Shaping a nanobody against a Bifidobacterium helix-turn-helix regulator

The target is a helix-turn-helix transcriptional regulator from Bifidobacterium, possibly just one domain of it.

Target sequence: MKTKLAELRRRTGMSQNELSHATGIRQSRISEFETGRIPTANMTLKTAVCLAKALNAHAEDLLD

Starting nanobody: QLQLVESGGGLVQPGGSLRLSCEASGFSQIISNAGWYRQAPGKQRELVAFIFEGFPSVYADSVKGRFTISRDNAKNTVYLQMNSLRPEDTAIYYCAAPFREGKRPHFYWGKGTPVTVSS

In silico complex, binder last:
């Protein structure tokens, strides 16, 4: 896992499924961003802010 | 000095209850997100419960229905209420919270409070 999103999630100890359940963002979408299948720069602003809040980060911290 | 200090651990019989507390000191901000973690001898540290500002809390499957994470912003304290305790809950319990240090979040850890569940 090399993305900033993956690093931040791993620090919390949450699985992708647990983060998905908390935020309402599909697990498959989280996986696509974490693996780089979809660049994190292509997140909608809403998704980036939501994930960042759950991870106690700012949306810009998700950029790789 | 930034510290997370756990308390409330101890020895308890199976079926018993304990309430753990984690107080933040030296931080200019109230804890917004935080987690309780545990590490049993010979095992990796695992997430027990995580509380968010603005999202539902999450729990490990092994503790759902028995443990409740909560917080008191006035005291800058996070709690873990542990009910129906079992011997397999025996571990050192740690509180941890992310805080922003410069440009990136940094995860601060307490030193832990031991919990032993034994007859």
């Amino acid at each position: 896992m090399k993305t900033k999103l993956a690093e931040l999630r791993r620090r919390t100890g949450m699985s992708q499924n647990e983060l998905s359940h908390a935020t309402g963002i599909r697990q498959s979408r989280i996986s696509e961003f974490e693996t780089g299948r979809i660049p994190t720069a292509n997140m909608t602003l809403k998704t980036a802010v939501c994930l960042a809040k759950a991870l106690n980060a700012h949306a810009e911290d998700l950029l790789d | 000095q930034l510290q997370l200090v756990e308390s409330g651990g101890g020895l308890v019989q199976p079926g018993g209850s304990l309430r753990l507390s984690c107080e933040a000191s030296g931080f200019s901000q109230i804890i917004s997100n935080a987690g309780w973690y545990r590490q049993a001898p010979g095992k990796q540290r695992e997430l027990v419960a995580f509380i968010f500002e603005g999202f539902p809390s999450v729990y490990a499957d092994s503790v759902k229905g028995r443990f409740t994470i909560s917080r008191d912003n006035a005291k800058n304290t996070v709690y873990l209420q542990m009910n129906s305790l079992r011997p397999e809950d025996t571990a050192i319990y740690y509180c941890a919270a992310p805080f922003r240090e410069g440009k990136r979040p940094h995860f601060y850890w307490g030193k832990g409070t031991p919990v032993t569940v034994s007859s």

The target's site spans helices and loops, mainly from Lys4 to Thr23 and from Cys50 to Asp61. All structures and binding outcomes here are computed predictions, not laboratory measurements.

Numbering runs sequentially along each chain, without an antibody scheme. Target residues are labelled as such; all others belong to the binder, whose variable loops are CDR1, CDR2 and CDR3. Each round mutates the incumbent, the best design so far, and mutations carry forward only when their variant replaces it.

Problem 1. In CDR3, Lys103 grazes target Asp61, the Pro105 backbone hydrogen-bonds to target Arg11, and Phe107 rests on target Thr12. What happens to predicted binding with K103R, P105K and F107L?

Solution. It gets much weaker, and the variant cannot be placed reliably. Losing proline may loosen the loop, but the three effects cannot be separated.

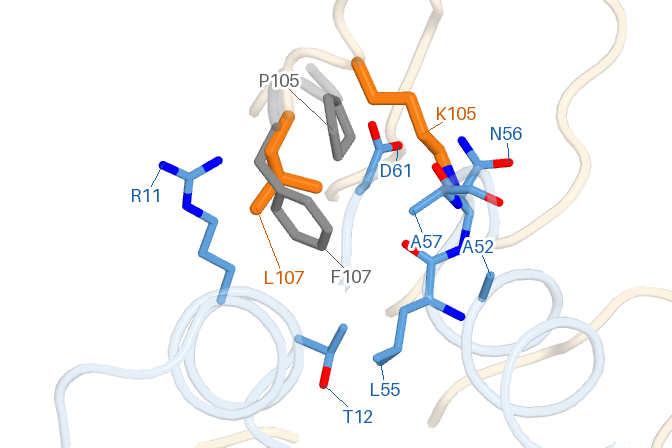
P105K and F107L are overlaid on the earlier pose near target Arg11 and Thr12, with old side chains gray, new ones orange and target residues blue. Only one of the repeated predictions is pictured each time, with dashes for its possible hydrogen bonds; the description keeps to bonds found in a majority of the models.

Problem 2. In CDR1, Ser32 brushes target Asn56 and Asn33 hydrogen-bonds to the target's Lys53 backbone. CDR3's Pro98 meets target Asn56 through packing and a backbone hydrogen bond. True or false: S32N, N33D and P98L strengthen predicted binding.

Solution. False; it weakens sharply, with no dependable pose. Aspartate cannot donate a hydrogen bond as asparagine does, which may contribute.

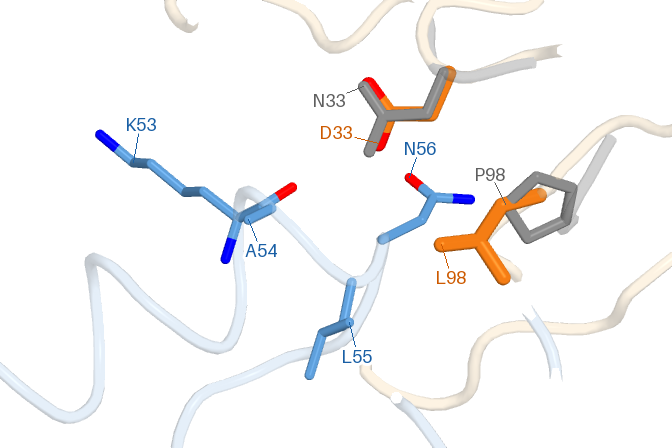
P98L and N33D are overlaid on the earlier pose beside target Lys53 and Asn56.

Problem 3. Pro98 holds target Asn56, which Phe99 skims. Arg100 packs against and hydrogen-bonds to target His58 and forms a salt bridge with target Asp61. Would P98L, F99M and R100Y leave predicted binding unaffected?

Solution. No, it would drop steeply. No clear pose emerges, though removing the positive charge facing target Asp61 is a plausible cost.

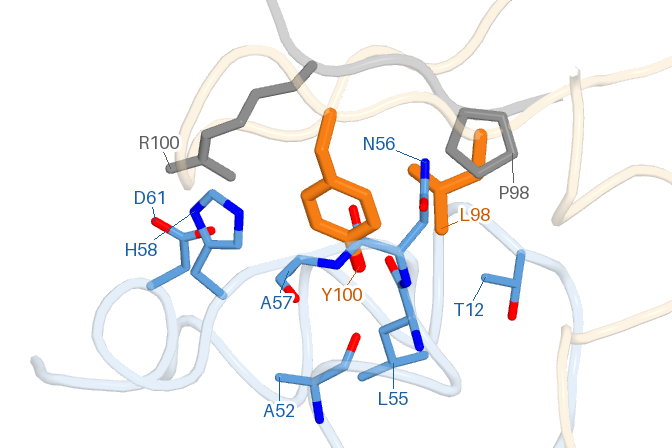
R100Y and P98L are superimposed on the earlier pose near target Asn56, His58 and Asp61.

Problem 4. Ser32 lies at the edge of target Asn56, while Arg100 engages target His58 and Asp61. What happens if we go with S32I and R100Y?

Solution. Predicted binding gets far weaker, and placement is uncertain. R100Y recurs from the previous round, suggesting that tyrosine cannot supply arginine's reach and charge, although neither round isolates it.

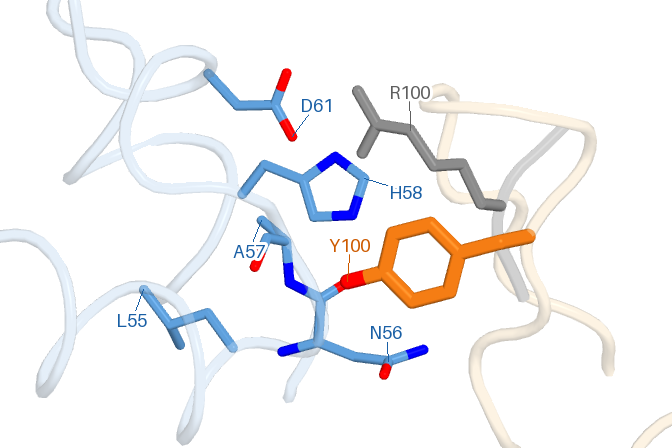
R100Y is overlaid on the earlier pose beside target His58 and Asp61.

Problem 5. Asn33 bonds to the target's Lys53 backbone, CDR2's Phe52 covers target Met14, Ala22 and Ala54, and Arg100 reaches target His58 and Asp61. True or false: N33S, F52M and R100T strengthen modelled binding.

Solution. False; it falls greatly, leaving no trustworthy pose. Shortening two polar side chains while removing an aromatic ring may disturb several anchors at once.

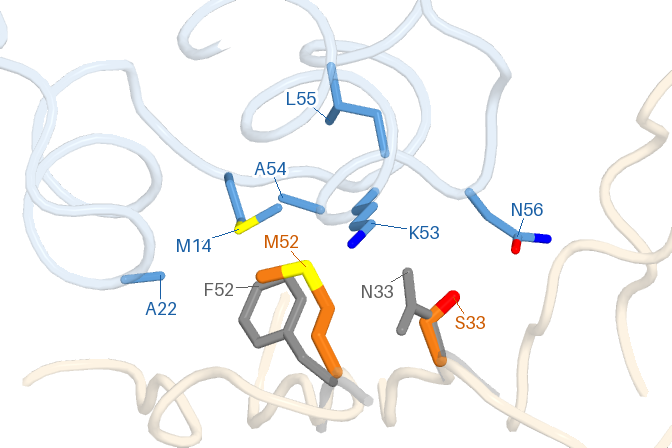
F52M and N33S are laid over the earlier pose near target Met14, Ala22 and Lys53.

Problem 6. In CDR2, Phe55 nestles among target Ala22, Thr23, Cys50, Lys53 and Ala54. Pro56 grazes target Ala22, and Tyr59 grazes target Glu18. Is it true that F55Y, P56Y and Y59K would leave predicted binding unaffected?

Solution. No, it would drop heavily. The new contacts are unresolved, but the patch around Phe55 may have no room for an added hydroxyl.

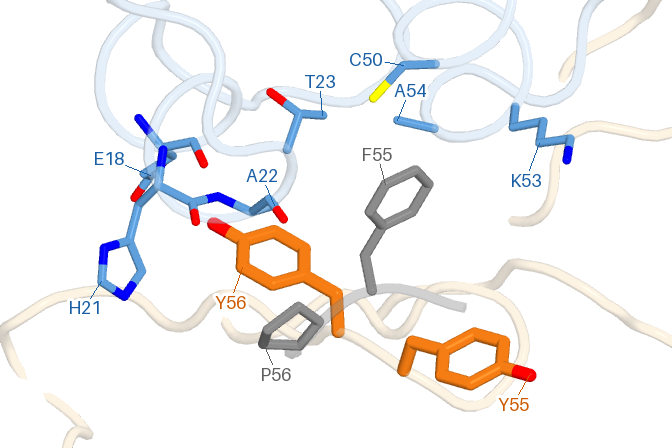
F55Y and P56Y are overlaid on the earlier pose by target Ala22, Thr23 and Cys50.

Problem 7. CDR2's Gly54 has no lasting target contact, while Pro98 holds target Asn56 and Phe99 brushes it. What happens with G54E, P98L and F99L?

Solution. Predicted binding gets weaker. Glu54 packs against target Lys53 and forms a salt bridge with it. Leu98 keeps the backbone bond and adds target Leu55, while Leu99 stays peripheral. Asn33 and Pro105 gain packing, but Arg100 loses its salt bridge to target Asp61, which may outweigh the gains.

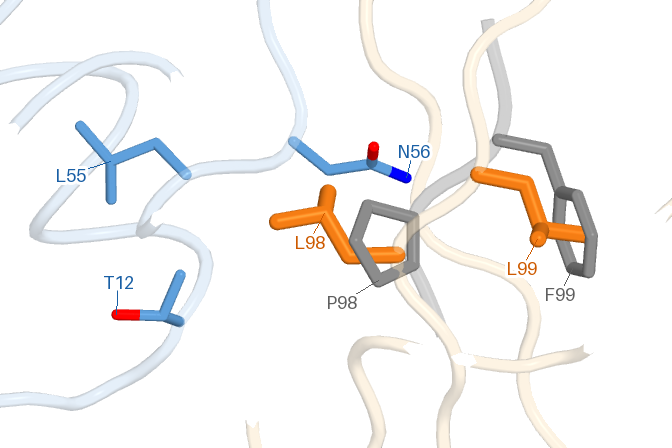
P98L and F99L appear with target Thr12, Leu55 and Asn56.

Problem 8. Phe55 occupies the patch around target Ala22 and Cys50, and the Pro105 backbone bonds to target Arg11. True or false: F55L and P105T strengthen predicted binding.

Solution. False; it gets much weaker, without a reliable pose. Leucine may underfill the patch, and threonine may relax a useful bend in CDR3.

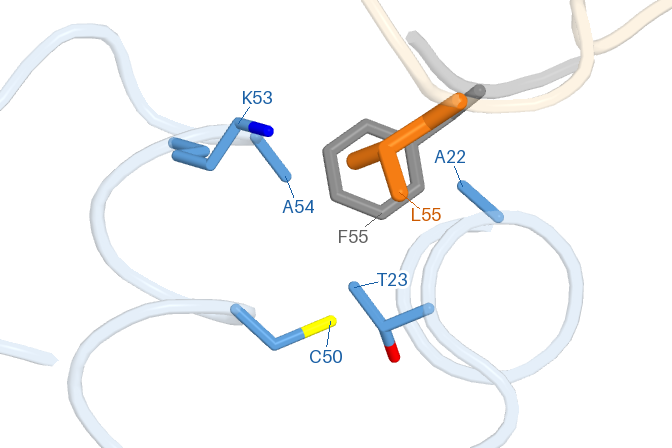
F55L appears among target Ala22, Thr23, Cys50, Lys53 and Ala54.

Problem 9. Asn33 bonds to the target's Lys53 backbone, and Pro105 to target Arg11. Would N33W and P105Y leave computed binding unaffected?

Solution. No, it would fall sharply. The binder finds no convincing position, perhaps because large rings crowd places suited to compact residues.

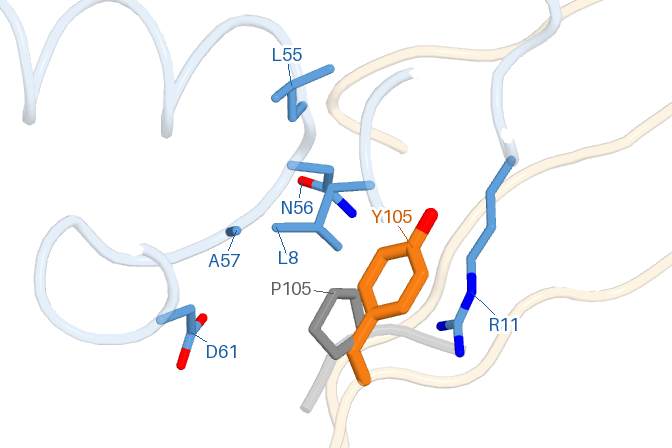
P105Y is superimposed on the earlier pose near target Leu8, Arg11 and Asn56.

Problem 10. Tyr59 skims target Glu18, Pro98 holds target Asn56, and Phe107 leans on target Thr12. What happens with Y59R, P98A and F107Y?

Solution. Predicted binding gets weaker, and the starting design remains the incumbent. Alanine offers less packing surface, but the pose is too uncertain to explain the loss.

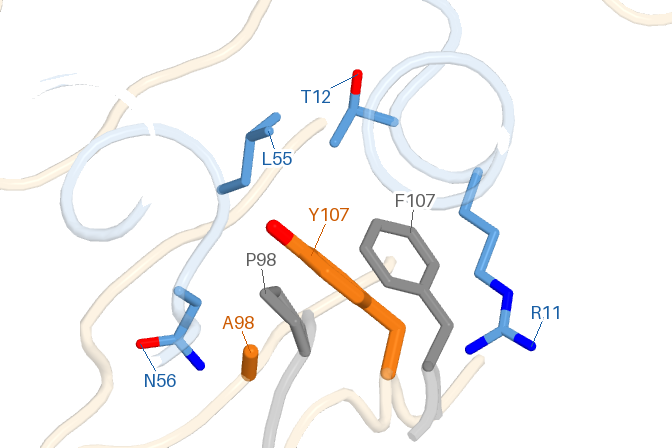
F107Y and P98A are overlaid on the earlier pose beside target Thr12 and Asn56.

Problem 11. Pro98 sits against target Asn56 and Phe107 against target Thr12, while CDR3's Arg104 has no consistent target partner. True or false: P98L, R104E and F107L strengthen predicted binding.

Solution. True, it improves greatly, and this variant becomes the incumbent. Glu104 forms salt bridges with target Lys4 and Arg11, despite the like charge of nearby target Glu7. Leu98 keeps the backbone bond and packs against target Thr12, Leu55 and Asn56, while Leu107 still meets target Thr12. Val58 gains contact with target Glu18, and Pro105 with target Asn56.

The charge reversal is an attractive explanation, since both leucines also occur in earlier losing variants. Those carry other mutations, however, so the credit belongs to the combination.

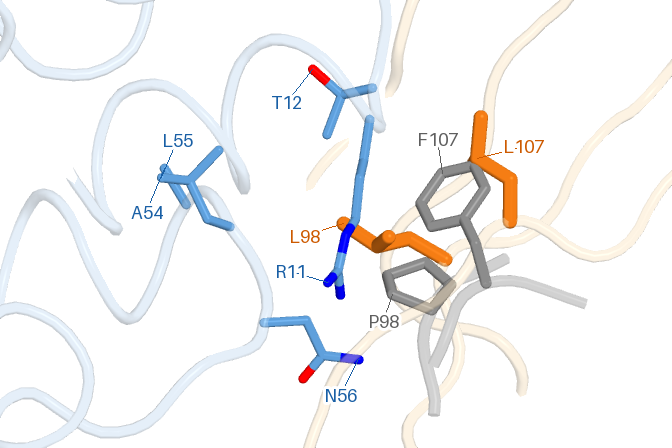
P98L and F107L appear with target Thr12, Leu55 and Asn56.

Problem 12. Phe55 fills its patch around target Ala22 and Cys50. Arg100 now engages the target's Asn56 backbone, Ala57, His58 and Asp61. Is it true that F55L and R100Y would leave predicted binding unaffected?

Solution. No, it would drop steeply. Neither new residue keeps a stable contact, and framework Leu47 leaves target Gly13. One or both original side chains probably help position the whole binder.

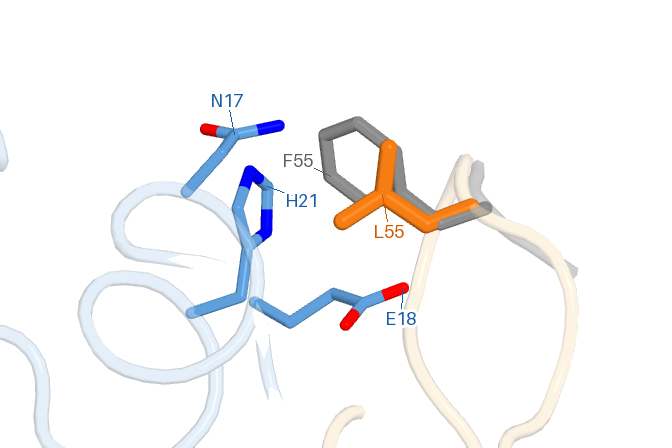
F55L appears with target Asn17, Glu18 and His21, the old binder laid onto the new pose.

Problem 13. In CDR3, Phe99 only brushes target Asn56, and His106 only brushes target Arg11. What happens if we go with F99L and H106N?

Solution. Predicted binding improves, and both mutations join the incumbent. Asn106 hydrogen-bonds to target Arg11, while Leu99 remains marginal. Val58 gains target His21, and Asn33 loses a bond to the target's Ala54 backbone. Asparagine's amide oxygen suits an arginine donor and may explain the gain, though H106N is not tested alone.

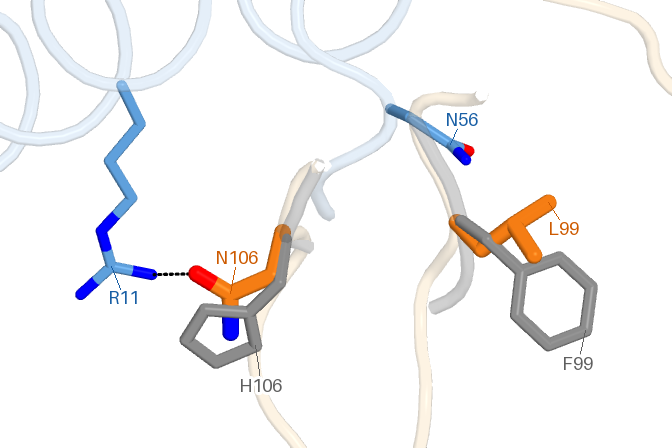
H106N and F99L appear beside target Arg11 and Asn56.

Problem 14. Leu98 contacts target Thr12, Leu55 and Asn56. Pro105 now rests against target Leu8, Asn56 and Ala57 while bonding to target Arg11. True or false: L98F and P105G strengthen modelled binding.

Solution. False; it gets far weaker. Phe98 loses target Leu55 and the backbone bond to target Asn56. Gly105 trades proline's contacts for a backbone bond to that same asparagine. Glu104 gains a backbone bond to target Arg11 but approaches the negative target Asp61. Arg100 also releases target His58, and Val58 leaves target His21. Added bulk and flexibility together seem to rearrange CDR3.

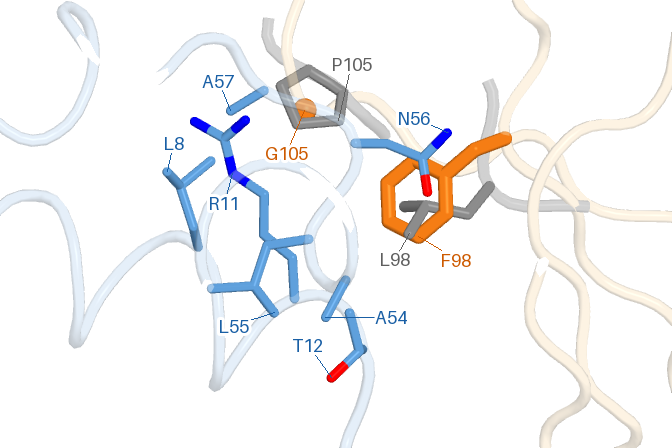
P105G and L98F appear with target Leu8, Arg11, Leu55 and Asn56.

Problem 15. CDR2's Val58 lies against target Glu18, His21 and Ala22, and Leu99 grazes target Asn56. Would V58Y and L99F leave predicted binding unaffected?

Solution. No, it would fall greatly, with no settled pose. Earlier incumbents accommodate Phe99, so tyrosine crowding the target helix is the likelier cause.

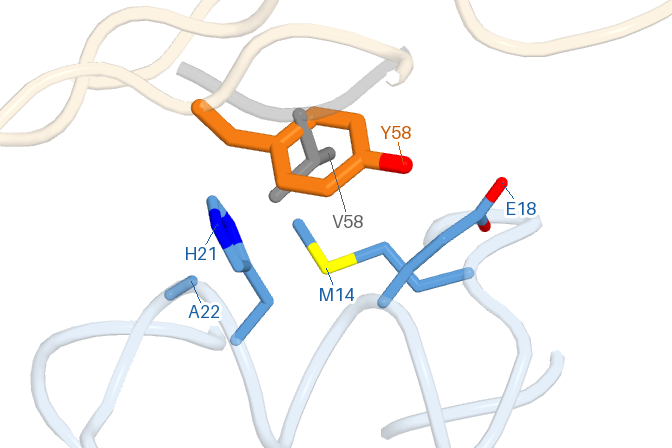
V58Y appears beside target Glu18, His21 and Ala22.

Problem 16. Pro56 rests on target Ala22, Glu104 pairs with target Lys4 and Arg11, and Leu107 lies against target Arg11 and Thr12. What happens with P56M, E104Q and L107S?

Solution. Predicted binding gets much weaker, and the contacts cannot be read reliably. Glutamine lacks the charge for salt bridges, serine offers little packing, and methionine frees the backbone; any could contribute.

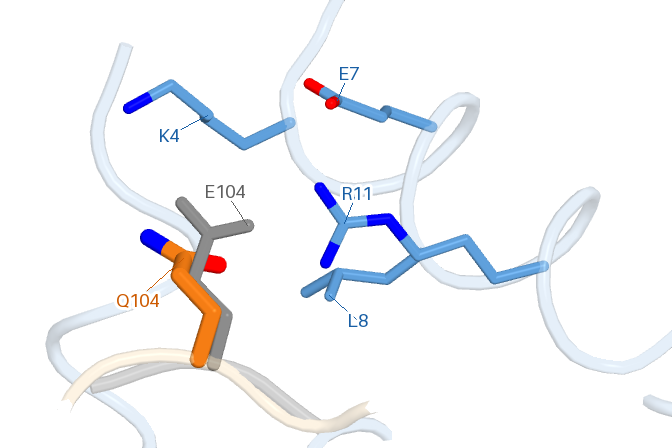
E104Q appears with target Lys4, Glu7 and Arg11.

Problem 17. Leu98 spans target Thr12, Leu55 and Asn56, Glu104 pairs with target Lys4 and Arg11, and Pro105 sits by target Leu8 and Ala57. True or false: L98I, E104R and P105T strengthen predicted binding.

Solution. False; it weakens sharply, leaving placement uncertain. Arginine would face positive target residues, and the two beta-branched replacements may distort the loop.

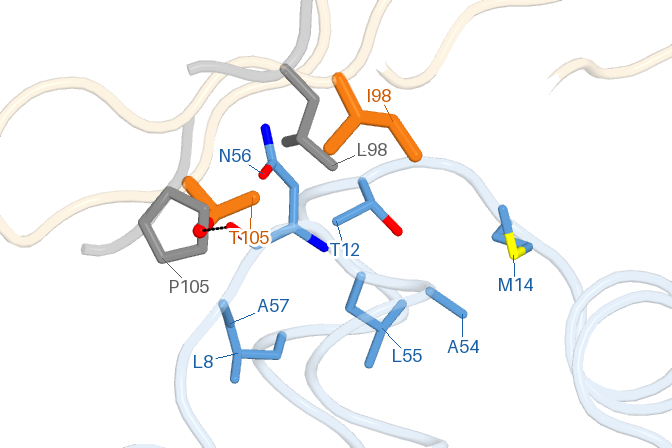
P105T and L98I appear near target Leu8, Thr12 and Asn56.

Problem 18. Phe52 covers target Met14, Ala22 and Ala54, while Leu107 meets target Arg11 and Thr12. Is it true that F52Y and L107F would leave computed binding unaffected?

Solution. No, it would drop heavily, without a dependable pose. Burying a hydroxyl on that nonpolar surface may be costly. Phe107 is accommodated in the starting design but might suit the altered CDR3 less well.

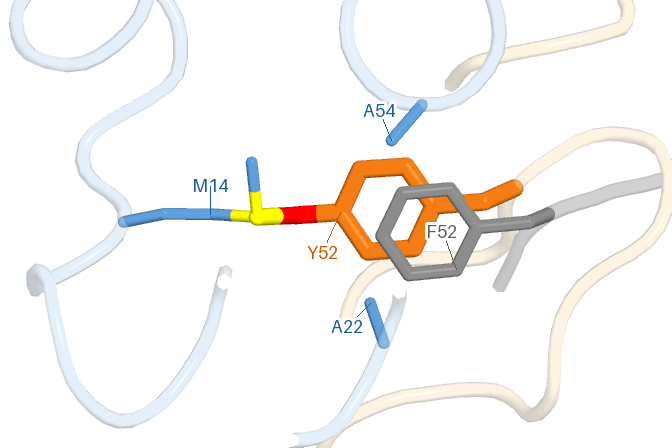
F52Y appears with target Met14, Ala22 and Ala54.

Problem 19. Phe55 sits between target Ala22 and Cys50, Ser57 skims target His21, and Leu98 contacts target Thr12, Leu55 and Asn56. What happens with F55W, S57T and L98Y?

Solution. Predicted binding gets far weaker, and no clear arrangement emerges. The larger rings may overfill the spaces that phenylalanine and leucine occupy.

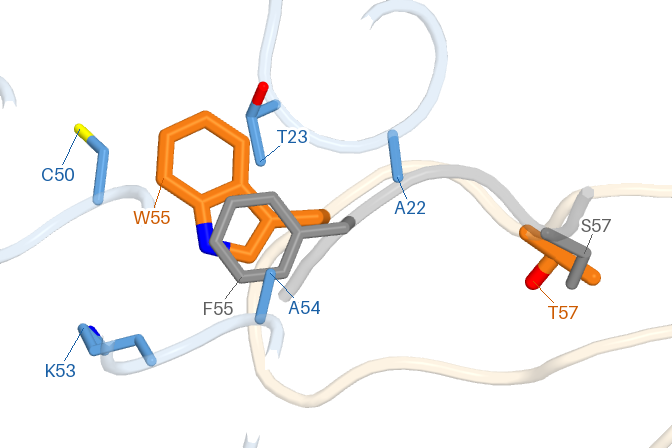
F55W and S57T appear with target Ala22, Thr23 and Cys50.

The best design is the incumbent from round 13, carrying P98L, F99L, R104E, H106N and F107L. It is predicted to bind far better than the start, with a confidently modelled interface.

Final sequence: QLQLVESGGGLVQPGGSLRLSCEASGFSQIISNAGWYRQAPGKQRELVAFIFEGFPSVYADSVKGRFTISRDNAKNTVYLQMNSLRPEDTAIYYCAALLREGKEPNLYWGKGTPVTVSS

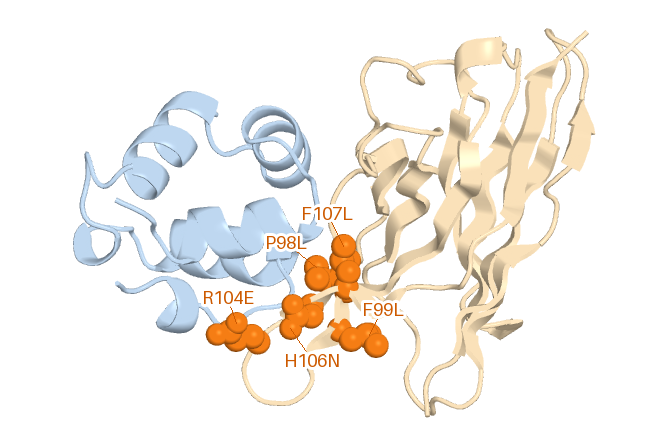
The final complex shows the target in pale blue and the binder in pale orange, with side chains changed from the start as orange spheres.

The predictions favor a binder with closely sized nonpolar side chains in CDR2: Phe52 over target Met14, Ala22 and Ala54, Phe55 beside target Thr23 and Cys50, and compact Pro56 and Val58 around target Ala22. Framework Tyr37 hydrogen-bonds to the target's Thr12 backbone and Leu47 covers target Gly13 and Met14, though neither is varied here.

In CDR3, they favor Leu98 and Leu107 around target Thr12, rigid Pro105 against target Leu8, and the long donor Arg100 at target Asn56 and His58. Acidic Glu104 complements target Lys4 and Arg11, with Asn106 also bonding to that arginine.

Because the mutations come in groups, warnings about single positions remain inferences. The predictions argue against resizing or adding hydroxyls to binder positions 52 and 55, placing aromatic rings at 58 or 98, replacing Arg100 or Pro105, and giving up the negative charge at 104.